# A nanobody against a Chryseobacterium YD repeat-containing protein

Target sequence: MLQLDKTTEVQYNTLFQPIKIIEPINTSNIQSVDYLIYDSQGRLSEKNRVSTNFTDGSSDTRNFKYSYNSNNKIILIQEKTTDSFGDVYGEATKTLTYDSDGNLRLIEQIAASNPNYKVEIKYDNYDSYKNPYANVNVPFEDAFFLRLSKNNYRKYSKITYSNSYPTGTYETSEISGYEYNENGYPKFAEYQCN

Starting nanobody, numbered sequentially rather than by an antibody scheme: QVQLVESGGGLVQAGGSLRLSCTASGYRFPFPVMAWYRQAPGKERELVAAISTDGDTYYADSVKGRFTISRDNTKNTVSLQMDSLKPEDTAVYYCNADLDDTFEESVYDFWGQGTQVTVSS

Backbone model:
Amino acid sequence: MLQLDKTTEVQYNTLFQPIKIIEPINTSNIQSVDYLIYDSQGRLSEKNRVSTNFTDGSSDTRNFKYSYNSNNKIILIQEKTTDSFGDVYGEATKTLTYDSDGNLRLIEQIAASNPNYKVEIKYDNYDSYKNPYANVNVPFEDAFFLRLSKNNYRKYSKITYSNSYPTGTYETSEISGYEYNENGYPKFAEYQCN
Amino acid sequence: QVQLVESGGGLVQAGGSLRLSCTASGYRFPFPVMAWYRQAPGKERELVAAISTDGDTYYADSVKGRFTISRDNTKNTVSLQMDSLKPEDTAVYYCNADLDDTFEESVYDFWGQGTQVTVSS
């Protein structure tokens, strides 16, 4: 297979905030469209990802509701997956904890259907340099959590729990070898445009 | 309400082949990711192979080139063709379906009961 069409369309409001993200229809005839809603302070308050299977007309909606602390940091994400008949297939919360420097340290994830099963993501060993993602308006989910910290983590951990005991998945990655420009941003390819 | 049922496990001689199959019921939309995990006695459960609705795949290094994952999105069925089996492949194999579109475990996972695969030398 040569290159697939990866054209994503983003629509903006008059304040240049993304309000609709339209992914191309994939090879399985499924399309996802994100609808983004902002509160009166201009903060992302809700997102609806509508996925449609054009083969049979079925769809689901994954809803995200965002709650903020007094420093305008996201501290809670409530997620719910429903279909076009109103049946609920997933309902979960993410709780986000920051250190005093404004760096994200912990995401705790719990599903309503299995409250004894928890996934933790930890970010550690922050440097003192600016985070290149913090000032980028990135409409895509894969950079969402990276934008939430002032600095750059060098250690990532993912831990799963059952009944408050670690149950086996423990992933640790270290990010090292940063070189920084005079403005405090990393130079290596991970943070540079292609 | 979501249920996953595996089939196709069993005893096979080294060098042989097995095909595992799993169907997820109770969800009317294709799962973003379906996968096979395995767990040998006394070992941690490990991801063997995963496949997205688009057909993007992941394979653990230990099975790459020997195992093939495939799926039928209309039935939410995932299959694992296991060729050139080794005694090291002996484990309980678990079907997994995930509402999250990553290849990692999440709180949105659904699991089957598991099917035993035993590879004799």
């Amino acid at each position: 297979m040569l290159q697939l069409d990866k054209t994503t369309e983003v629509q903006y409001n008059t304040l240049f905030q993304p309000i609709k993200i339209i992914e191309p229809i994939n090879t399985s005839n499924i399309q996802s469209v994100d609808y983004l809603i902002y509160d009166s302070q201009g903060r992302l308050s809700e997102k609806n990802r509508v996925s449609t299977n054009f083969t049979d007309g079925s769809s689901d909606t994954r809803n995200f509701k965002y709650s903020y602390n007094s420093n305008n940091k996201i501290i809670l994400i409530q997620e719910k997956t429903t279909d076009s008949f109103g049946d609920v297939y997933g309902e979960a919360t993410k709780t986000l904890t920051y250190d005093s420097d404004g760096n994200l340290r912990l995401i705790e994830q719990i599903a309503a259907s299995n409250p004894n099963y928890k996934v933790e993501i930890k970010y550690d060993n922050y440097d003192s340099y600016k985070n290149p993602y913090a000032n980028v308006n990135v409409p895509f989910e894969d950079a969402f959590f990276l934008r939430l910290s002032k600095n750059n983590y060098r250690k990532y951990s993912k831990i799963t729990y059952s009944n408050s005991y670690p149950t086996g998945t423990y992933e640790t990655s270290e990010i090292s070898g940063y070189e920084y420009n005079e403005n405090g941003y990393p130079k290596f390819a991970e943070y540079q445009c292609n | 309400q979501v249920q996953l049922v595996e089939s196709g496990g069993g005893l096979v001689q080294a060098g042989g082949s097995l095909r595992l199959s799993c169907t997820a019921s109770g969800y009317r939309f294709p799962f973003p990711v379906m996968a096979w995990y395995r767990q040998a006695p006394g070992k941690e459960r490990e991801l063997v192979a995963a496949i997205s609705t688009d057909g993007d795949t992941y394979y653990a290094d230990s099975v790459k080139g020997r195992f093939t994952i495939s799926r039928d999105n209309t039935k939410n069925t995932v299959s694992l063709q296991m060729d050139s089996l080794k005694p090291e492949d002996t484990a309980v194999y678990y079907c997994n379906a995930d509402l999250d579109d990553t290849f990692e475990e999440s709180v949105y996972d659904f699991w089957g009961q598991g099917t035993q695969v035993t590879v004799s030398s």

Every structure and effect on binding here is a prediction model's best guess, and nothing has been measured.

## The loops around target Y89

After L99->N + D100->G in CDR3, the predicted affinity is far lower than that of the starting design, our first incumbent. Binder L99 rests against target Y89, and D100 grazes target R62. The variant has no reliable pose, so its contacts are unknown; losing leucine's hydrophobic surface or loosening the loop with glycine could each hurt.

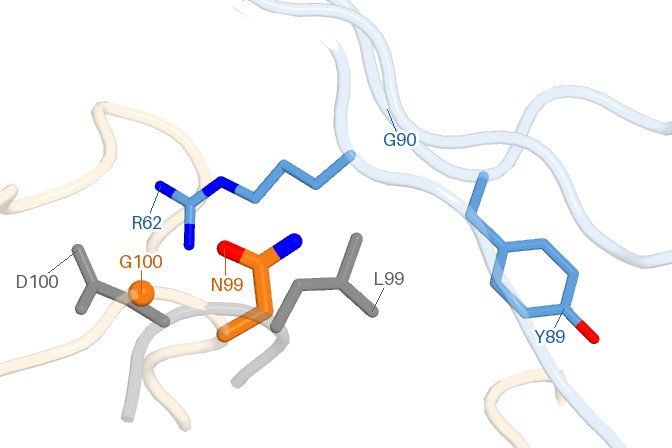
L99->N + D100->G beside target R62 and Y89, with old side chains gray, new ones orange and target residues blue. Throughout, dashed lines are the polar contacts of just the one model drawn; the text counts only contacts that most of the models share.

By the model's reckoning, the CDR1 variant G26->L + Y27->L binds much more weakly than the incumbent. Binder G26 brushes target Y89, while Y27 leans on that ring and hydrogen-bonds to target D60. A leucine side chain cannot make that bond, which may be why the variant finds no convincing position.

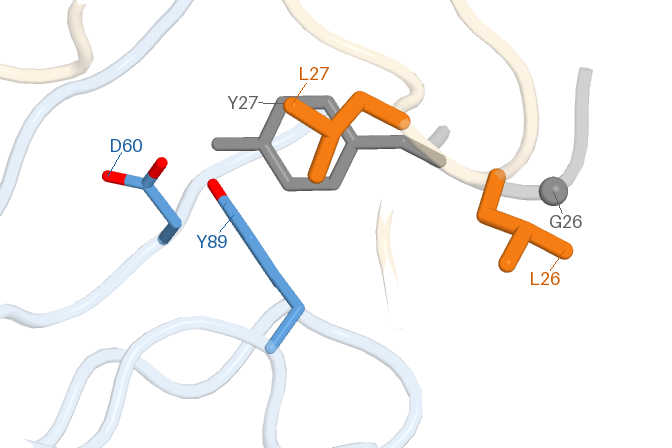
G26->L + Y27->L beside target D60 and Y89.

## Across the target's strands and loops

The D54->S + V107->F variant, modelled with the target, is seemingly a far weaker binder. D54 in CDR2 hydrogen-bonds to target N26 and T27, and V107 in CDR3 nestles among target Q109, I110, A111, Y117 and V119. No dependable complex emerges; serine may be too short, or phenylalanine too large.

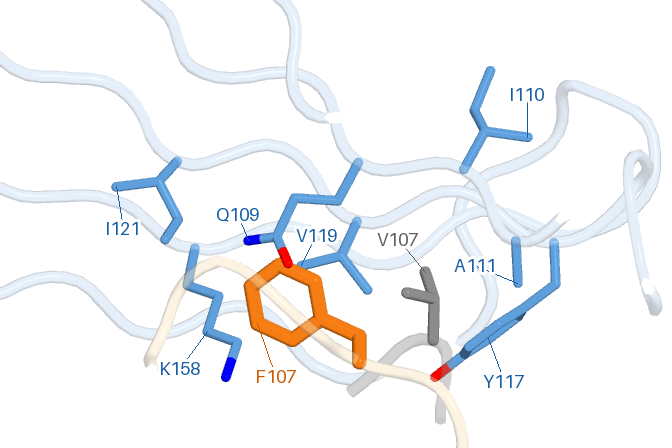
V107->F overlaid on the incumbent's pose, near target Q109, Y117 and V119.

With R28->V + F29->T in CDR1, the nanobody may well bind far less avidly, the model suggests. Binder R28 forms salt bridges with target D83 and D87, while F29 lies across target I30, S51 to N53 and S58 to D60. Charge and ring disappear together, and the variant cannot be placed with confidence.

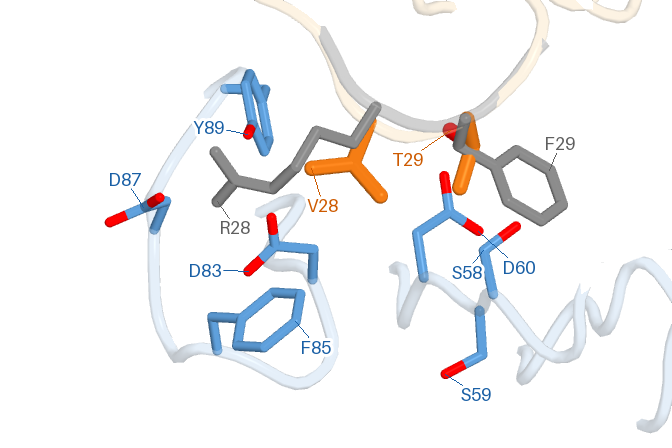
R28->V + F29->T overlaid on the incumbent's pose, near target D60, D83 and D87.

After F29->Y + D54->L, the computed affinity is much lower. Tyrosine adds a hydroxyl to CDR1's closely surrounded ring, and leucine removes CDR2's carboxylate beside target N26. Either could be costly, but the pose is too uncertain to tell.

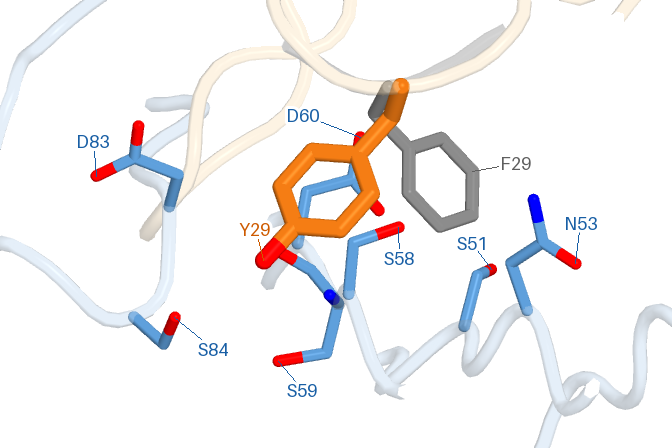
F29->Y overlaid on the incumbent's pose, near target S51, N53 and D60.

The model rates R28->A + D109->E a far weaker binder than the incumbent. Alanine cannot replace arginine's salt bridges, its packing on target F85 or its hydrogen bond to target Y89. Since D109 in CDR3 only skims target Y117, I suspect the arginine, though the replacements come together and give no trustworthy pose.

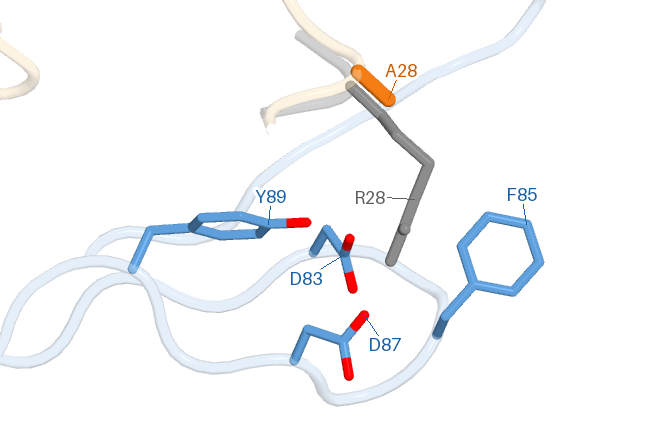
R28->A overlaid on the incumbent's pose, near target D83, F85 and D87.

Modelled in complex, D54->T + V107->L appears to bind far more weakly, so the starting design remains the incumbent. Threonine removes the charge beside target N26, and leucine lengthens the side chain facing target Q109 and V119. Shape may matter at either site, but the new contacts are unresolved.

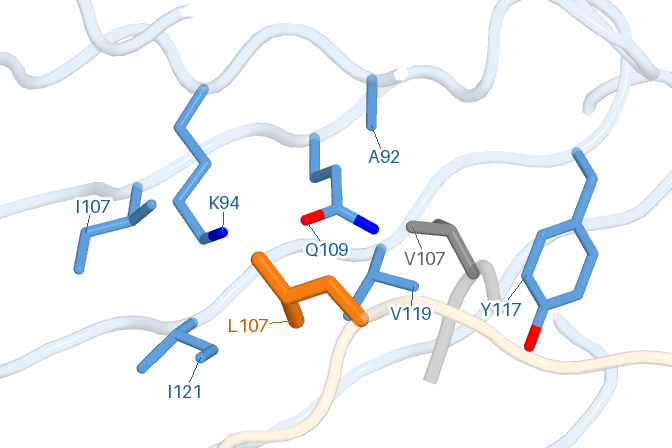
V107->L among target A92, Q109, Y117 and V119.

## Near target I30 and K158

With P30->Y + E105->P, the nanobody is predicted to bind more avidly, and this variant becomes the incumbent. In CDR1, Y30 lies against target I30 as proline did. In CDR3, P105 gives up glutamate's hydrogen bond to target Y117, keeps the backbone bond to target K158, and gains packing on target T160 and Y170. Binder L99 also gains a backbone hydrogen bond to target R62. Proline plausibly adds nonpolar contact and stiffens CDR3, although neither replacement is tested alone.

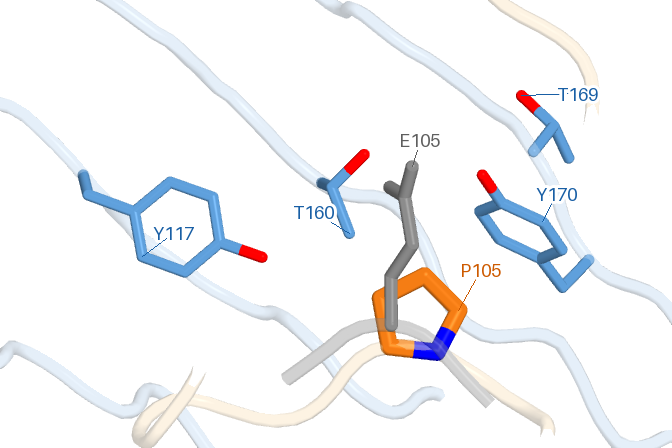
E105->P beside target Y117, T160 and Y170.

After Y30->P + P32->K in CDR1, the predicted affinity is higher, making this the incumbent, with P105 retained. The restored P30 only grazes target I30 and N53, and position 32 has no steady contact before or after. Binder F29 regains packing on target I30, while V2 loses its contact with target Y89. These contacts do not readily explain the gain.

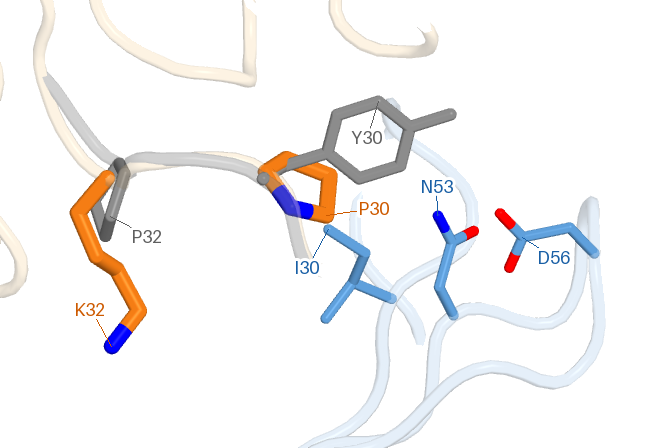
Y30->P + P32->K near target I30, N53 and D56.

## The CDR3 and CDR1 surfaces

By the model's reckoning, the CDR3 variant S106->M + F110->V is much weaker than the incumbent. Binder S106 makes a backbone hydrogen bond to target Y117, and F110 lightly touches target Y89. With no credible new pose, I can only guess that the replacements disturb the loop's shape.

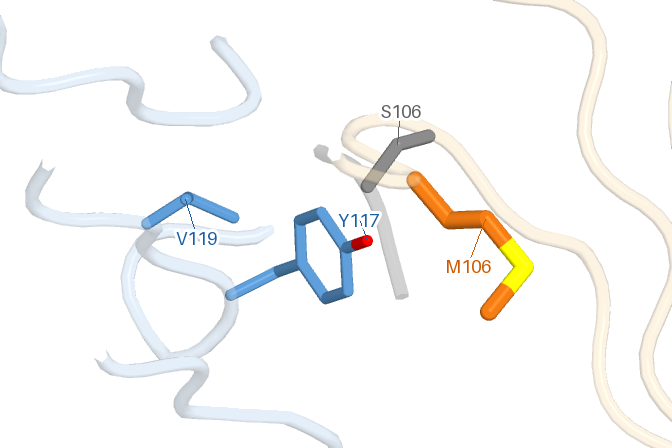
S106->M beside target Y117 and V119.

The R28->V + F29->Y variant, modelled with the target, looks far weaker. It settles into no clear position despite keeping a ring at 29. Valine cannot pair with target D83 and D87, and tyrosine's hydroxyl may fit poorly where phenylalanine sat.

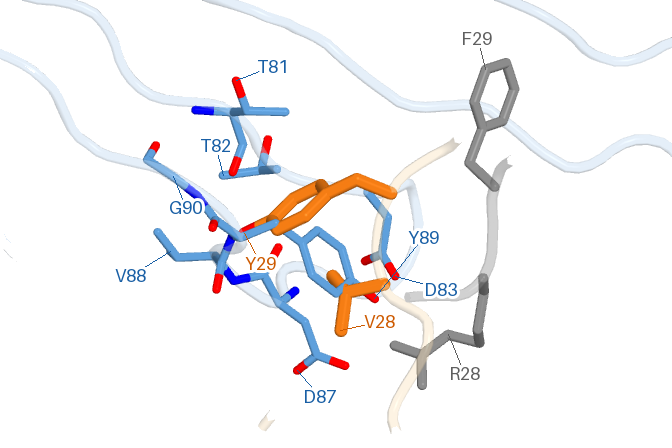
R28->V + F29->Y overlaid on the incumbent's pose, near target D83, D87 and Y89.

With S106->G + Y108->M in CDR3, we should expect far less avid binding. Binder Y108 lies against target R62, E79, G90 and A92, hydrogen-bonding to E79; methionine keeps only the G90 and A92 packing. Glycine loses the backbone bond to target Y117, perhaps through added flexibility. Elsewhere, binder P30 and N73 gain contacts, but D54 loses its bonds to target S28 and V107 leaves target A92.

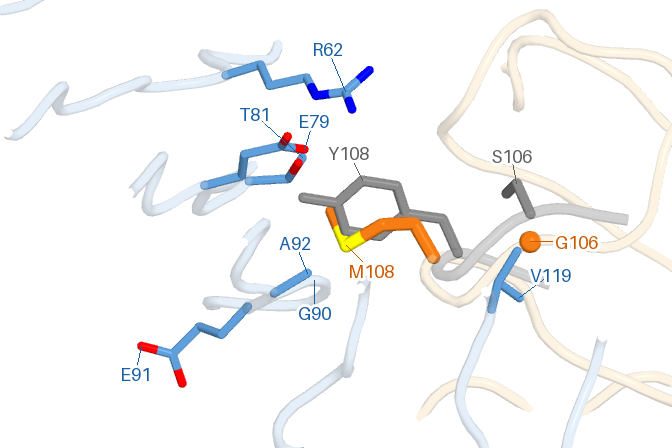
S106->G + Y108->M near target R62, E79, A92 and V119.

After D100->G + T102->M in CDR3, the computed affinity is far lower. In the incumbent, D100 forms a salt bridge with target R62, whereas T102 scarcely reaches target K158. The variant's placement is uncertain, but losing that charge pair is a reasonable suspect.

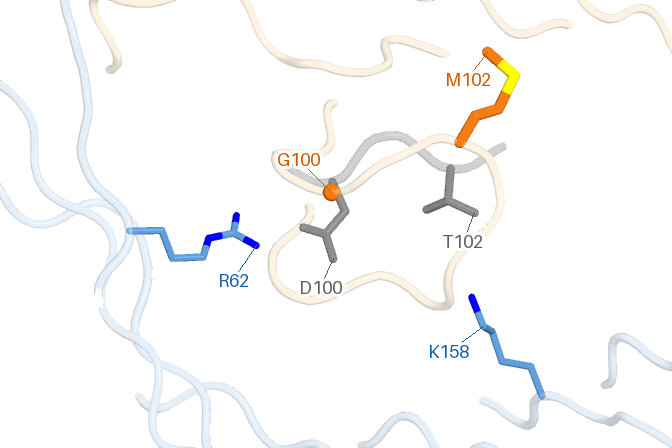
D100->G + T102->M overlaid on the incumbent's pose, near target R62 and K158.

## The target's N26 loop and strand faces

The model judges D54->Q + D109->I a weaker binder than the incumbent. Binder D54 now rests on target N26 and hydrogen-bonds to target T27 and S28, whereas the longer glutamine merely brushes T27. Binder I109 gains packing on target Y117, and P30 on target I30, but Y27 loses its bond to target D60. The lost hydrogen bonds probably outweigh the added packing.

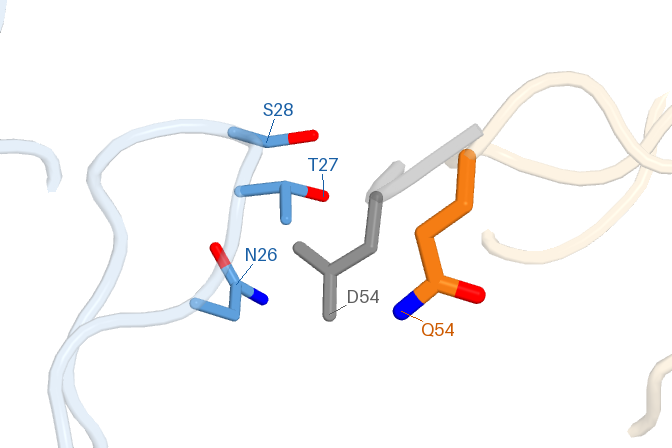
D54->Q beside target N26, T27 and S28.

Modelled in complex, G26->V + F29->L is seemingly a much weaker binder. Valine grazes target Y89 just as glycine did. Leucine still covers target S58 to D60 but leaves target I30 and S51 to N53, and binder R28 loses its hydrogen bond to target Y89. This patch appears to need phenylalanine's broad, flat surface.

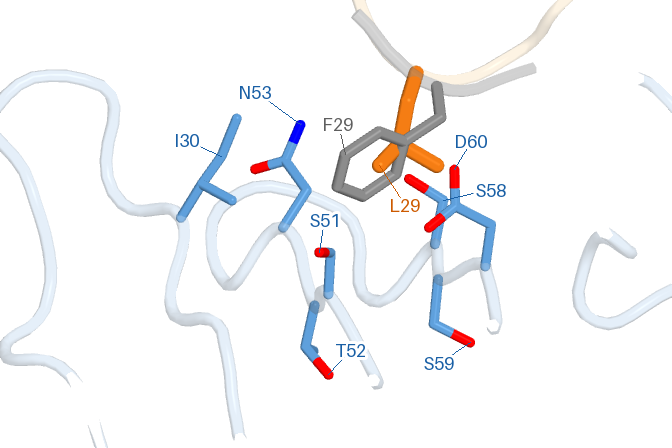
F29->L among target I30, S51 to N53 and S58 to D60.

With P30->G + Y108->N, the prediction is for less avid binding. Glycine drops proline's faint contacts with target I30 and N53. Asparagine keeps the hydrogen bond to target E79 but none of the ring's packing, suggesting that the bond alone is insufficient. Binder E104 gains a hydrogen bond to target Y156, while D54 loses one to the backbone of target S28.

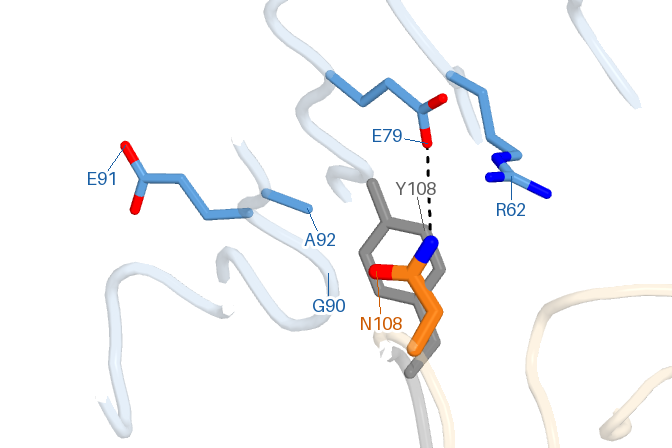
Y108->N beside target R62, E79, G90 and A92.

After P105->W + S106->W, the predicted affinity is far lower. These CDR3 positions make the backbone bonds to target K158 and Y117. Adjacent tryptophans may be too bulky for so close an approach, though there is no reliable pose to inspect.

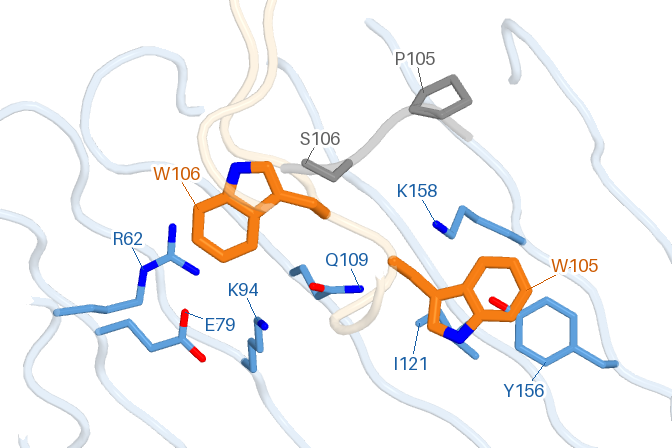
P105->W + S106->W overlaid on the incumbent's pose, near target Q109, Y156 and K158.

## The whole interface

The best design carries P32->K + E105->P and is predicted to bind far better than the start, with a confidently modelled interface.

Final sequence: QVQLVESGGGLVQAGGSLRLSCTASGYRFPFKVMAWYRQAPGKERELVAAISTDGDTYYADSVKGRFTISRDNTKNTVSLQMDSLKPEDTAVYYCNADLDDTFEPSVYDFWGQGTQVTVSS

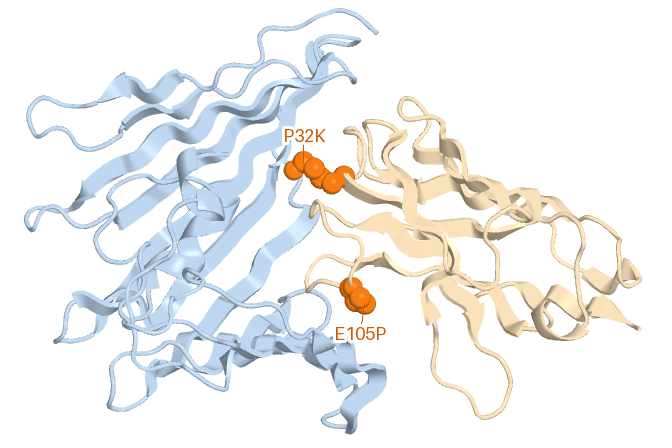
The final complex, with the target pale blue, the binder pale orange and the P32->K + E105->P side chains as orange spheres.

The predictions favor a binder that engages with all three CDRs. In CDR1, that means tyrosine at 27 for target D60 and Y89, arginine at 28 for the target's acidic D83 and D87, and phenylalanine at 29 spanning the strands. In CDR2, they favor a short hydrogen-bonding aspartate at 54 against target N26 to S28, supported by a backbone bond from T53.

In CDR3, they favor leucine at 99 on target Y89, acids at 100 and 104 for target R62 and K158, and compact proline and serine at 105 and 106, where backbone bonds form. Valine at 107 supplies a small hydrophobic group, and tyrosine at 108 both packs and bonds to target E79. Lysine at 32 in CDR1 accompanies a gain without steadily touching the target.

Because the replacements come in pairs, these individual preferences remain inferences. Taken together, the predictions argue against removing the salt bridges, shrinking the aromatic contacts, replacing binder D54, or crowding positions 105 to 107 with large side chains.